The starting design is a nanobody modelled against small ribosomal subunit protein uS3 from Encephalitozoon cuniculi. Its three binding loops, CDR1 to CDR3, and part of its framework sit on a mostly helical, positively charged surface.

Target sequence: MSSDQVLERFMKNGLMNAELKEFFEKALVNEGFSTMELRMQETPIKIILKVAKPHEAIGEKKFRLRQFQHLAAQRLEVPDESVEIVVEKVHEKGLCALIQANFIREKILGGVQYRRAVNMALKTARHAKAQGCQIIVSGKLKGQRAKSVKFQDGVLIHSGDAVKDYINTGYATVETKQGVIGIQVRIMLPYDPEGVLGPNYPLPDRITILEPSEIQ

Starting nanobody: QVQLQESGGGLVQPGGSLRLSCAASGFTFSDYDMSWVRQAPGEGREWVSDILFDGDLEFYADSVKGRFTIARDNVKNTLYLLMDSLKSDDTAVYYCAREREELGNTFGEYDHWGQGTQVTVSS

Binder Phe53 rests on target Val112, Arg116 and Met120, and binder Phe107 on target Lys123, Arg126 and Asp153. Around them, acidic binder residues pair with target Lys107, Arg116, Lys123 and Lys129. Every structure and binding outcome here is computed, not measured.

## Trial 1

Problem: What do D56S in CDR2 and F107Y in CDR3 do?

Solution: Predicted binding is essentially unchanged, so neither swap is kept. Serine cannot form Asp56's salt bridge to target Lys107, but no reliable pose shows whether anything compensates.

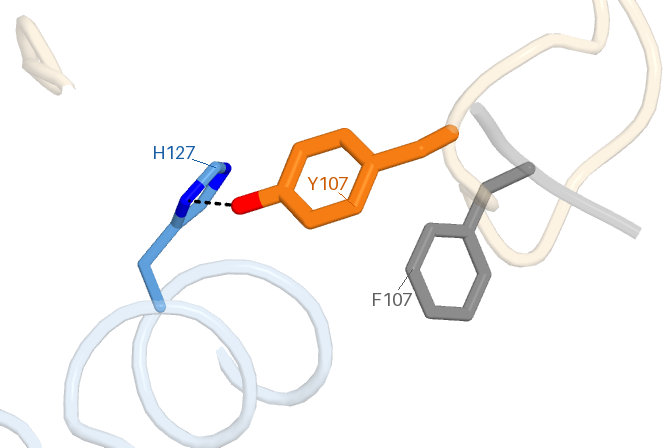
F107Y near target His127, with the old side chain gray, the new orange and the target blue. Throughout, dashed lines are the polar contacts of just the one model drawn; only those that persist from model to model count as bonds in the text.

## Trial 2

Problem: How do L103Q and T106Y fare in CDR3?

Solution: The design ranks worse. Leu103 only grazes target Arg115 and Asn119, and Thr106 has no steady partner, so the old contacts explain little.

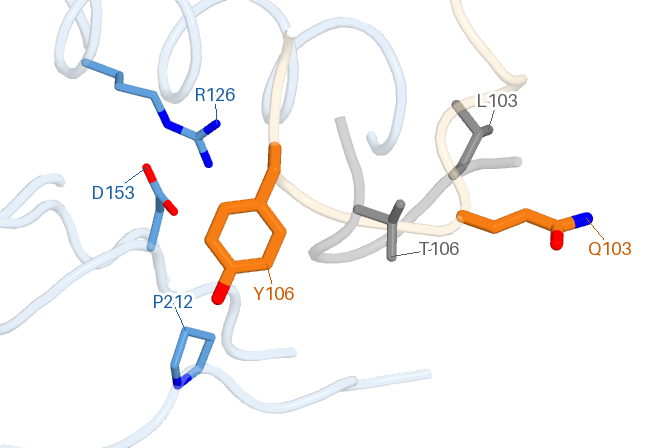
T106Y and L103Q with target Arg126, Asp153 and Pro212.

## Trial 3

Problem: What about L103G alone?

Solution: Computed binding goes down. Glycine removes the side chain and may loosen CDR3, though the new pose is uncertain.

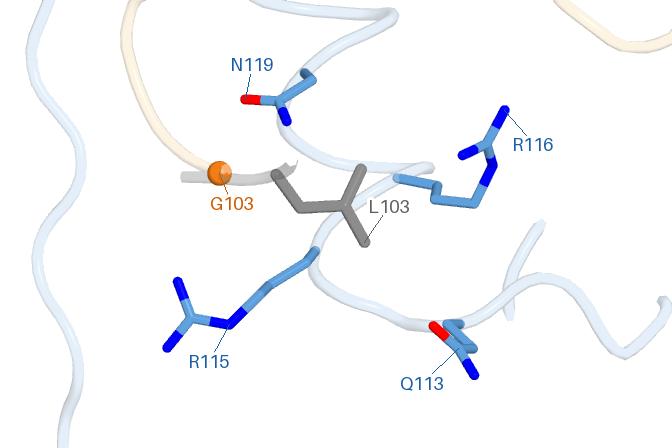
L103G with target Arg115, Arg116 and Asn119.

## Trial 4

Problem: What follows from E99D and F107Y in CDR3?

Solution: Predicted binding is reduced. Glu99 pairs with target Lys123, which the shorter aspartate might not reach, but either swap could be responsible.

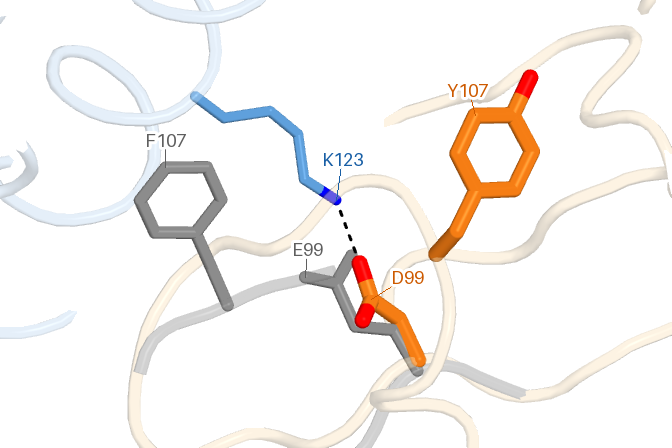
F107Y and E99D with target Lys123.

## Trial 5

Problem: How does F53V fare in CDR2?

Solution: It ranks slightly worse. Valine probably covers less of target Val112, Arg116 and Met120 than the ring does, although no dependable pose confirms this.

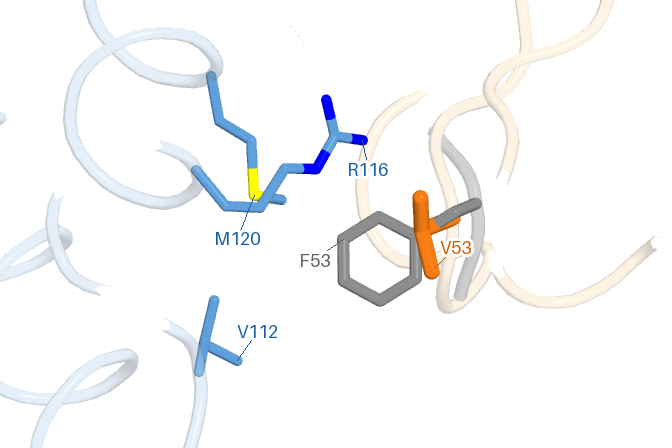
F53V with target Val112, Arg116 and Met120.

## Trial 6

Problem: What if D56Y in CDR2 joins N105M and F107E in CDR3?

Solution: The variant scores below the start. It replaces side chains that pair with target Lys107, hydrogen-bond to the Gln152 backbone and pack around Lys123, and any of those changes could matter.

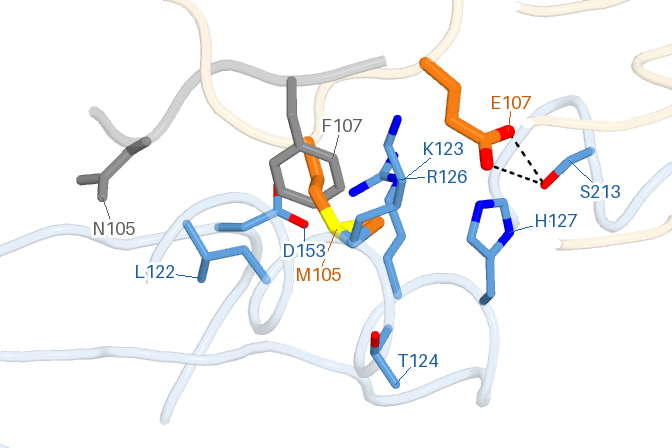
N105M and F107E with target Lys123, Arg126 and Asp153.

## Trial 7

Problem: How about L57T and F59Y in CDR2, with G104T in CDR3?

Solution: Computed binding falls. Leu57 originally meets target Phe103, Phe59 lies on target Lys123, Thr124 and His127, and Gly104's backbone bonds to target Asn119. Without a trustworthy new pose, the cause stays open.

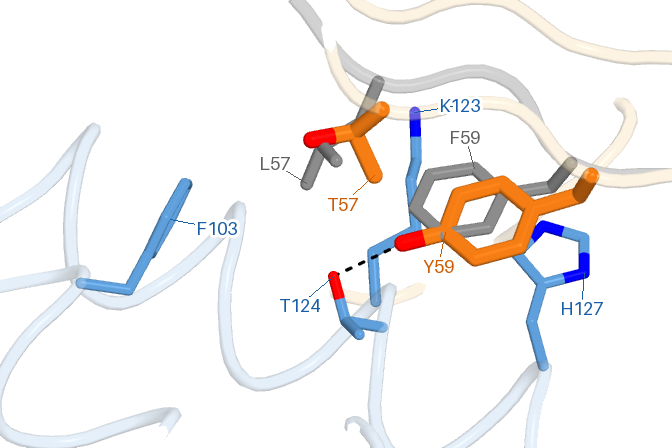
F59Y and L57T with target Phe103, Thr124 and His127.

## Trial 8

Problem: What do F53W and L57A in CDR2 do alongside L103S in CDR3?

Solution: Together they rank worse. Shrinking both leucines may cost hydrophobic contact, including Leu57's with target Phe103, but the new placement is unresolved.

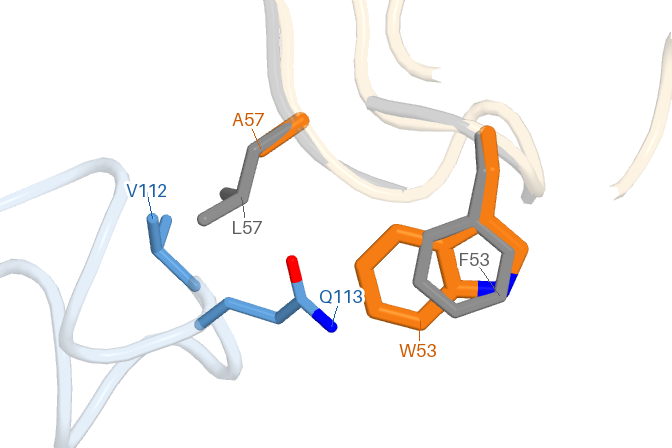
F53W and L57A with target Val112 and Gln113.

## Trial 9

Problem: What if F53W comes with D56S and E99G instead?

Solution: Predicted binding stays level, and the start remains the best design so far. Trp53 still covers target Val112 and Arg116. Salt bridges from positions 56 and 99 vanish, while binder Glu102 gains one to target Arg115, perhaps offsetting the loss.

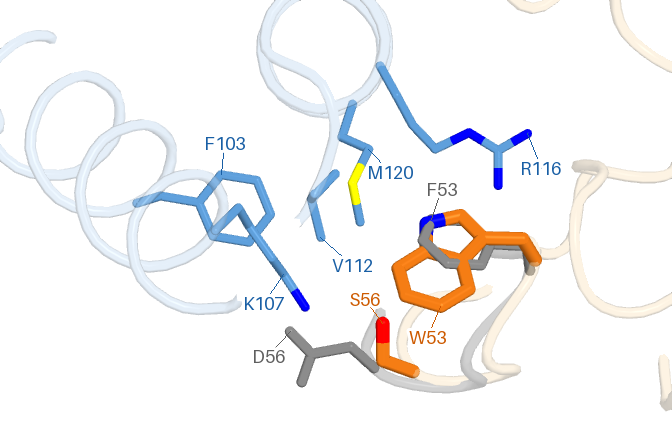
F53W and D56S with target Lys107, Val112 and Arg116.

## Trial 10

Problem: How does D33E in CDR1 combine with L103W and G104Y in CDR3?

Solution: The combination scores below the start. Lengthening Asp33 could disturb its salt bridges to target Arg116 and Lys123, or the new rings could crowd CDR3. The model is too uncertain to say.

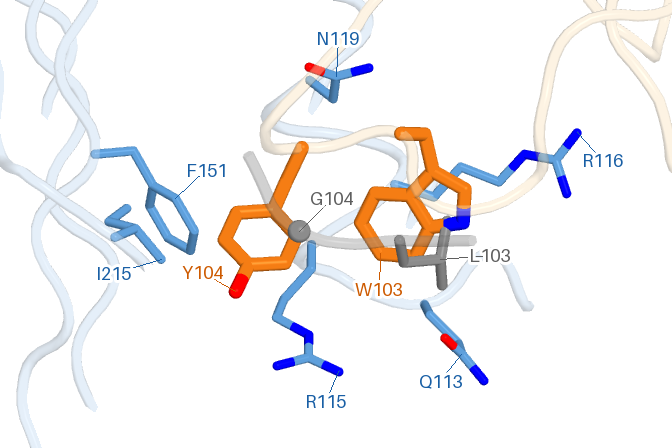
L103W and G104Y with target Arg115, Arg116 and Asn119.

## Trial 11

Problem: What comes of L103F, N105R and E109I in CDR3?

Solution: Predicted binding is improved, and all three carry forward. Binder Phe103 lies against target Arg115 and Arg116, plausibly because aromatic rings suit arginine's flat, charged end, and Phe107 adds contact with target Asn119. Arg105 loses asparagine's hydrogen bond, and Ile109 has no steady partner. No single swap can take the credit.

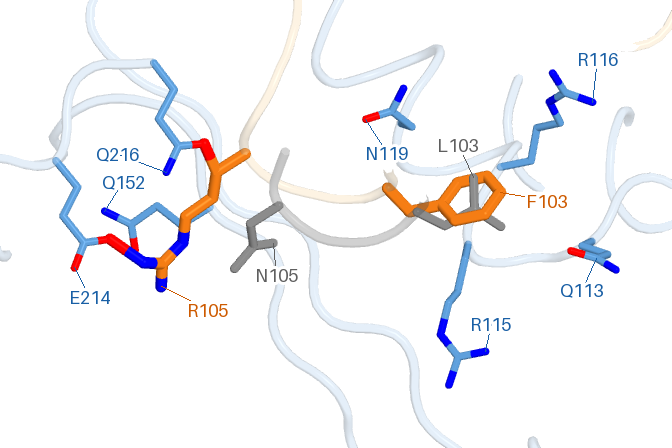
N105R and L103F with target Arg115, Arg116 and Gln152.

## Trial 12

Problem: How do T106K and F107V fare in CDR3?

Solution: They rank worse than the best design so far. The pose shifts, and Val107 only brushes target Glu214, leaving the patch around Leu122, Lys123 and Arg126 that phenylalanine covers. That lost packing is a likely contributor.

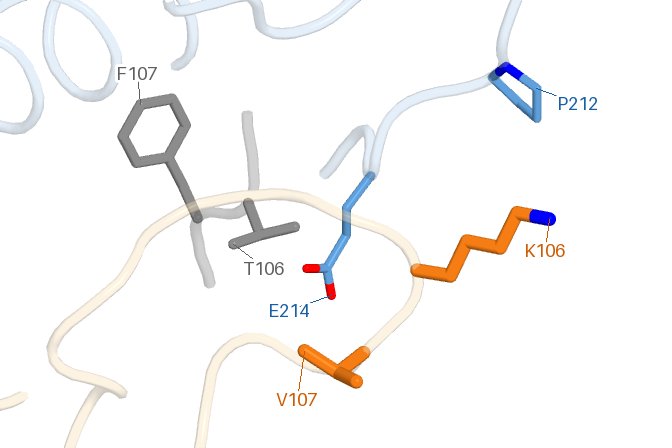
F107V and T106K with target Pro212 and Glu214.

## Trial 13

Problem: What about L57T in CDR2 with R100K in CDR3?

Solution: Computed binding goes up, and both are kept. Thr57 trades packing against target Phe103 for light contact with Met120 and Thr124, while binder Asp54 settles against Met120. Position 100 has no steady contact either way. Binder Asp50 and Asp56 lose polar bonds, so the contacts do not clearly explain the gain.

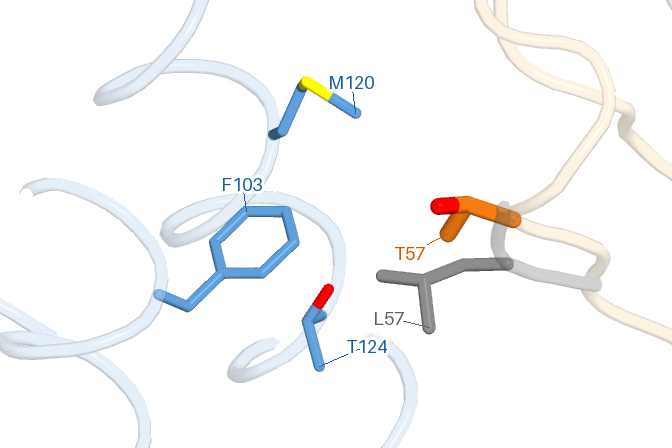
L57T with target Phe103, Met120 and Thr124.

## Trial 14

Problem: What does E102T do in CDR3?

Solution: It ranks better and carries forward. Neither side chain holds a target contact, but the pose shifts and binder Phe103 stops packing against target Arg116. The benefit may be indirect, through loop shape.

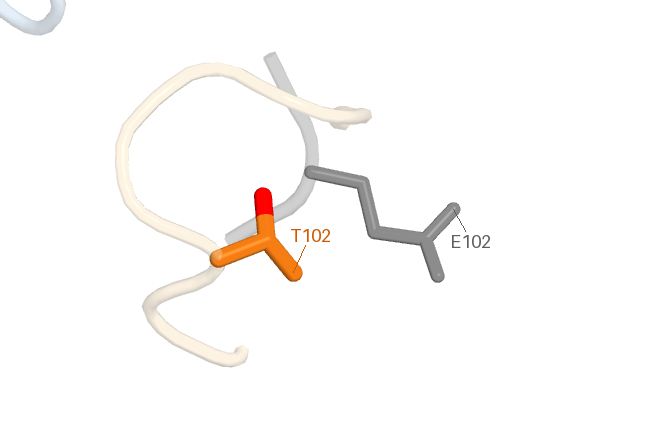
E102T, with no target residue near enough to draw.

## Trial 15

Problem: What happens when T57L restores the CDR2 leucine?

Solution: Predicted binding is reduced. Leucine packs against target Phe103 and Met120, and salt bridges return elsewhere, yet binder Asp54 loses its Met120 contact. This isolated swap favors threonine here, perhaps because it leaves Asp54 room.

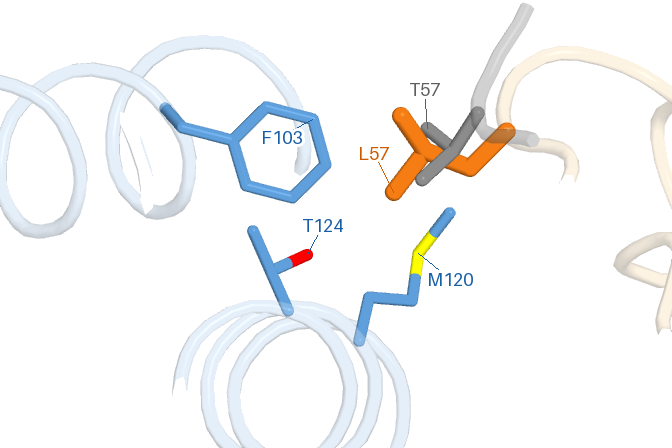
T57L with target Phe103, Met120 and Thr124.

## Trial 16

Problem: How does F107E fare alone in CDR3?

Solution: It ranks far worse. Glutamate gains a salt bridge to target Arg126 but gives up packing against Asn119, Leu122 and Lys123, and sits near the negative Asp153. Lost coverage and charge repulsion probably outweigh the new pairing.

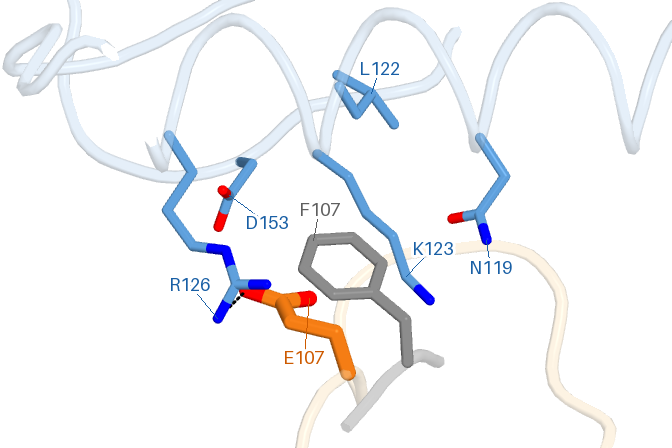
F107E with target Leu122, Lys123, Arg126 and Asp153.

## Trial 17

Problem: What do G104Q, T106Y and F107W do in CDR3?

Solution: Computed binding goes down. In a shifted pose, Gln104 meets target Phe151, Tyr106 takes over target Leu122 and Lys123, and Trp107 keeps target Arg126. Both rings hydrogen-bond to target Asp153. Binder Glu101 loses a salt bridge to target Arg116, but the contacts give no clear explanation.

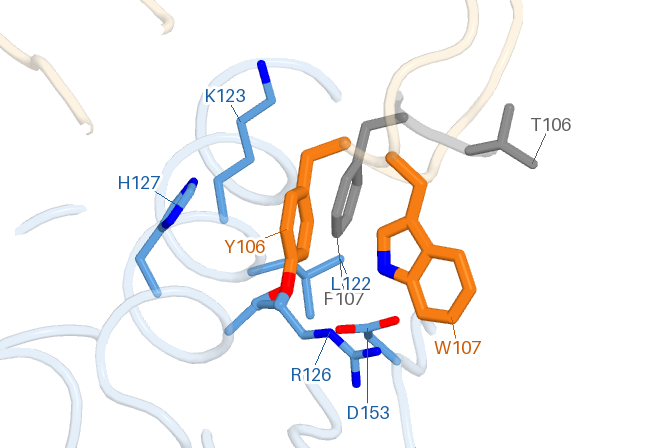
T106Y and F107W with target Leu122, Arg126 and Asp153.

## Trial 18

Problem: What about F103G, R105N and F107Y in CDR3?

Solution: The variant scores below the best design so far. The new residues hydrogen-bond to target Arg115, Asp153 and Asn119, respectively, but Glu101 again loses its salt bridge. That loss, or glycine's flexibility, may outweigh the added bonds.

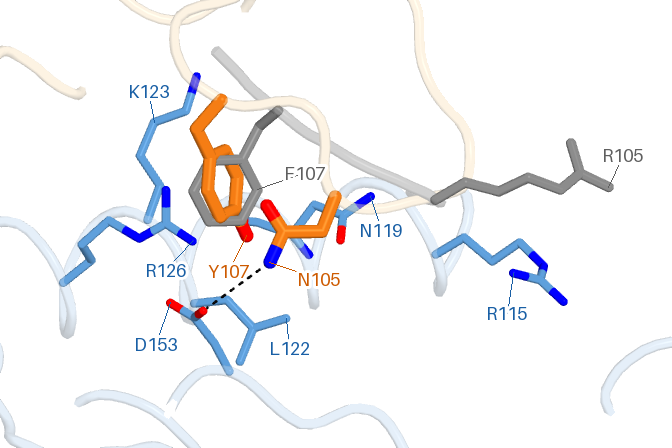
F107Y and R105N with target Asn119, Arg126 and Asp153.

## What this target wants

The overall best design comes from trial 14 and carries L57T, R100K, E102T, L103F, N105R and E109I. It ranks far better than the start, with a moderately confident predicted interface.

Final nanobody: QVQLQESGGGLVQPGGSLRLSCAASGFTFSDYDMSWVRQAPGEGREWVSDILFDGDTEFYADSVKGRFTIARDNVKNTLYLLMDSLKSDDTAVYYCAREKETFGRTFGIYDHWGQGTQVTVSS

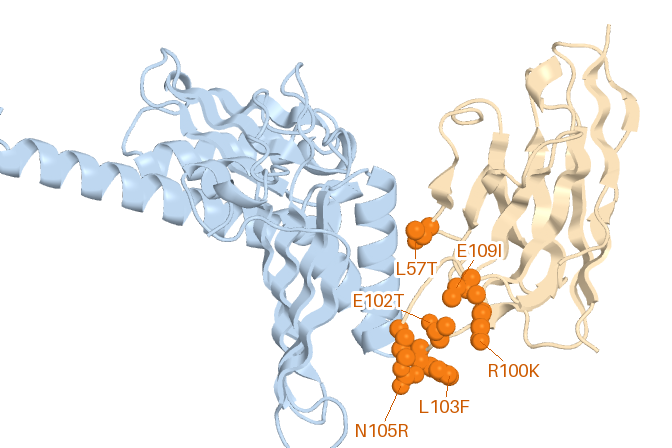
The final complex, with the target pale blue, the binder pale orange and changed side chains as orange spheres.

The predictions favor hydrophobic, mostly aromatic side chains along the target's helices. Binder Phe107 covers target Asn119, Leu122, Lys123 and Arg126, and Phe53 covers target Val112, Arg116 and Met120. Binder Trp47, Leu52 and Phe59 extend this packing to target His127.

Acidic residues complete the modelled interface: binder Asp33 and Glu99 pair with target Lys123, Asp54 with Lys107, Asp62 with Lys129, and Glu101 with Arg116. Threonine is preferred over leucine at binder position 57 and over glutamate at 102, despite making little or no contact.

The predictions argue against glycine at binder position 103, mildly against valine at 53, and most strongly against glutamate at 107. Even on this positive surface, they favor keeping that ring over trading it for a salt bridge.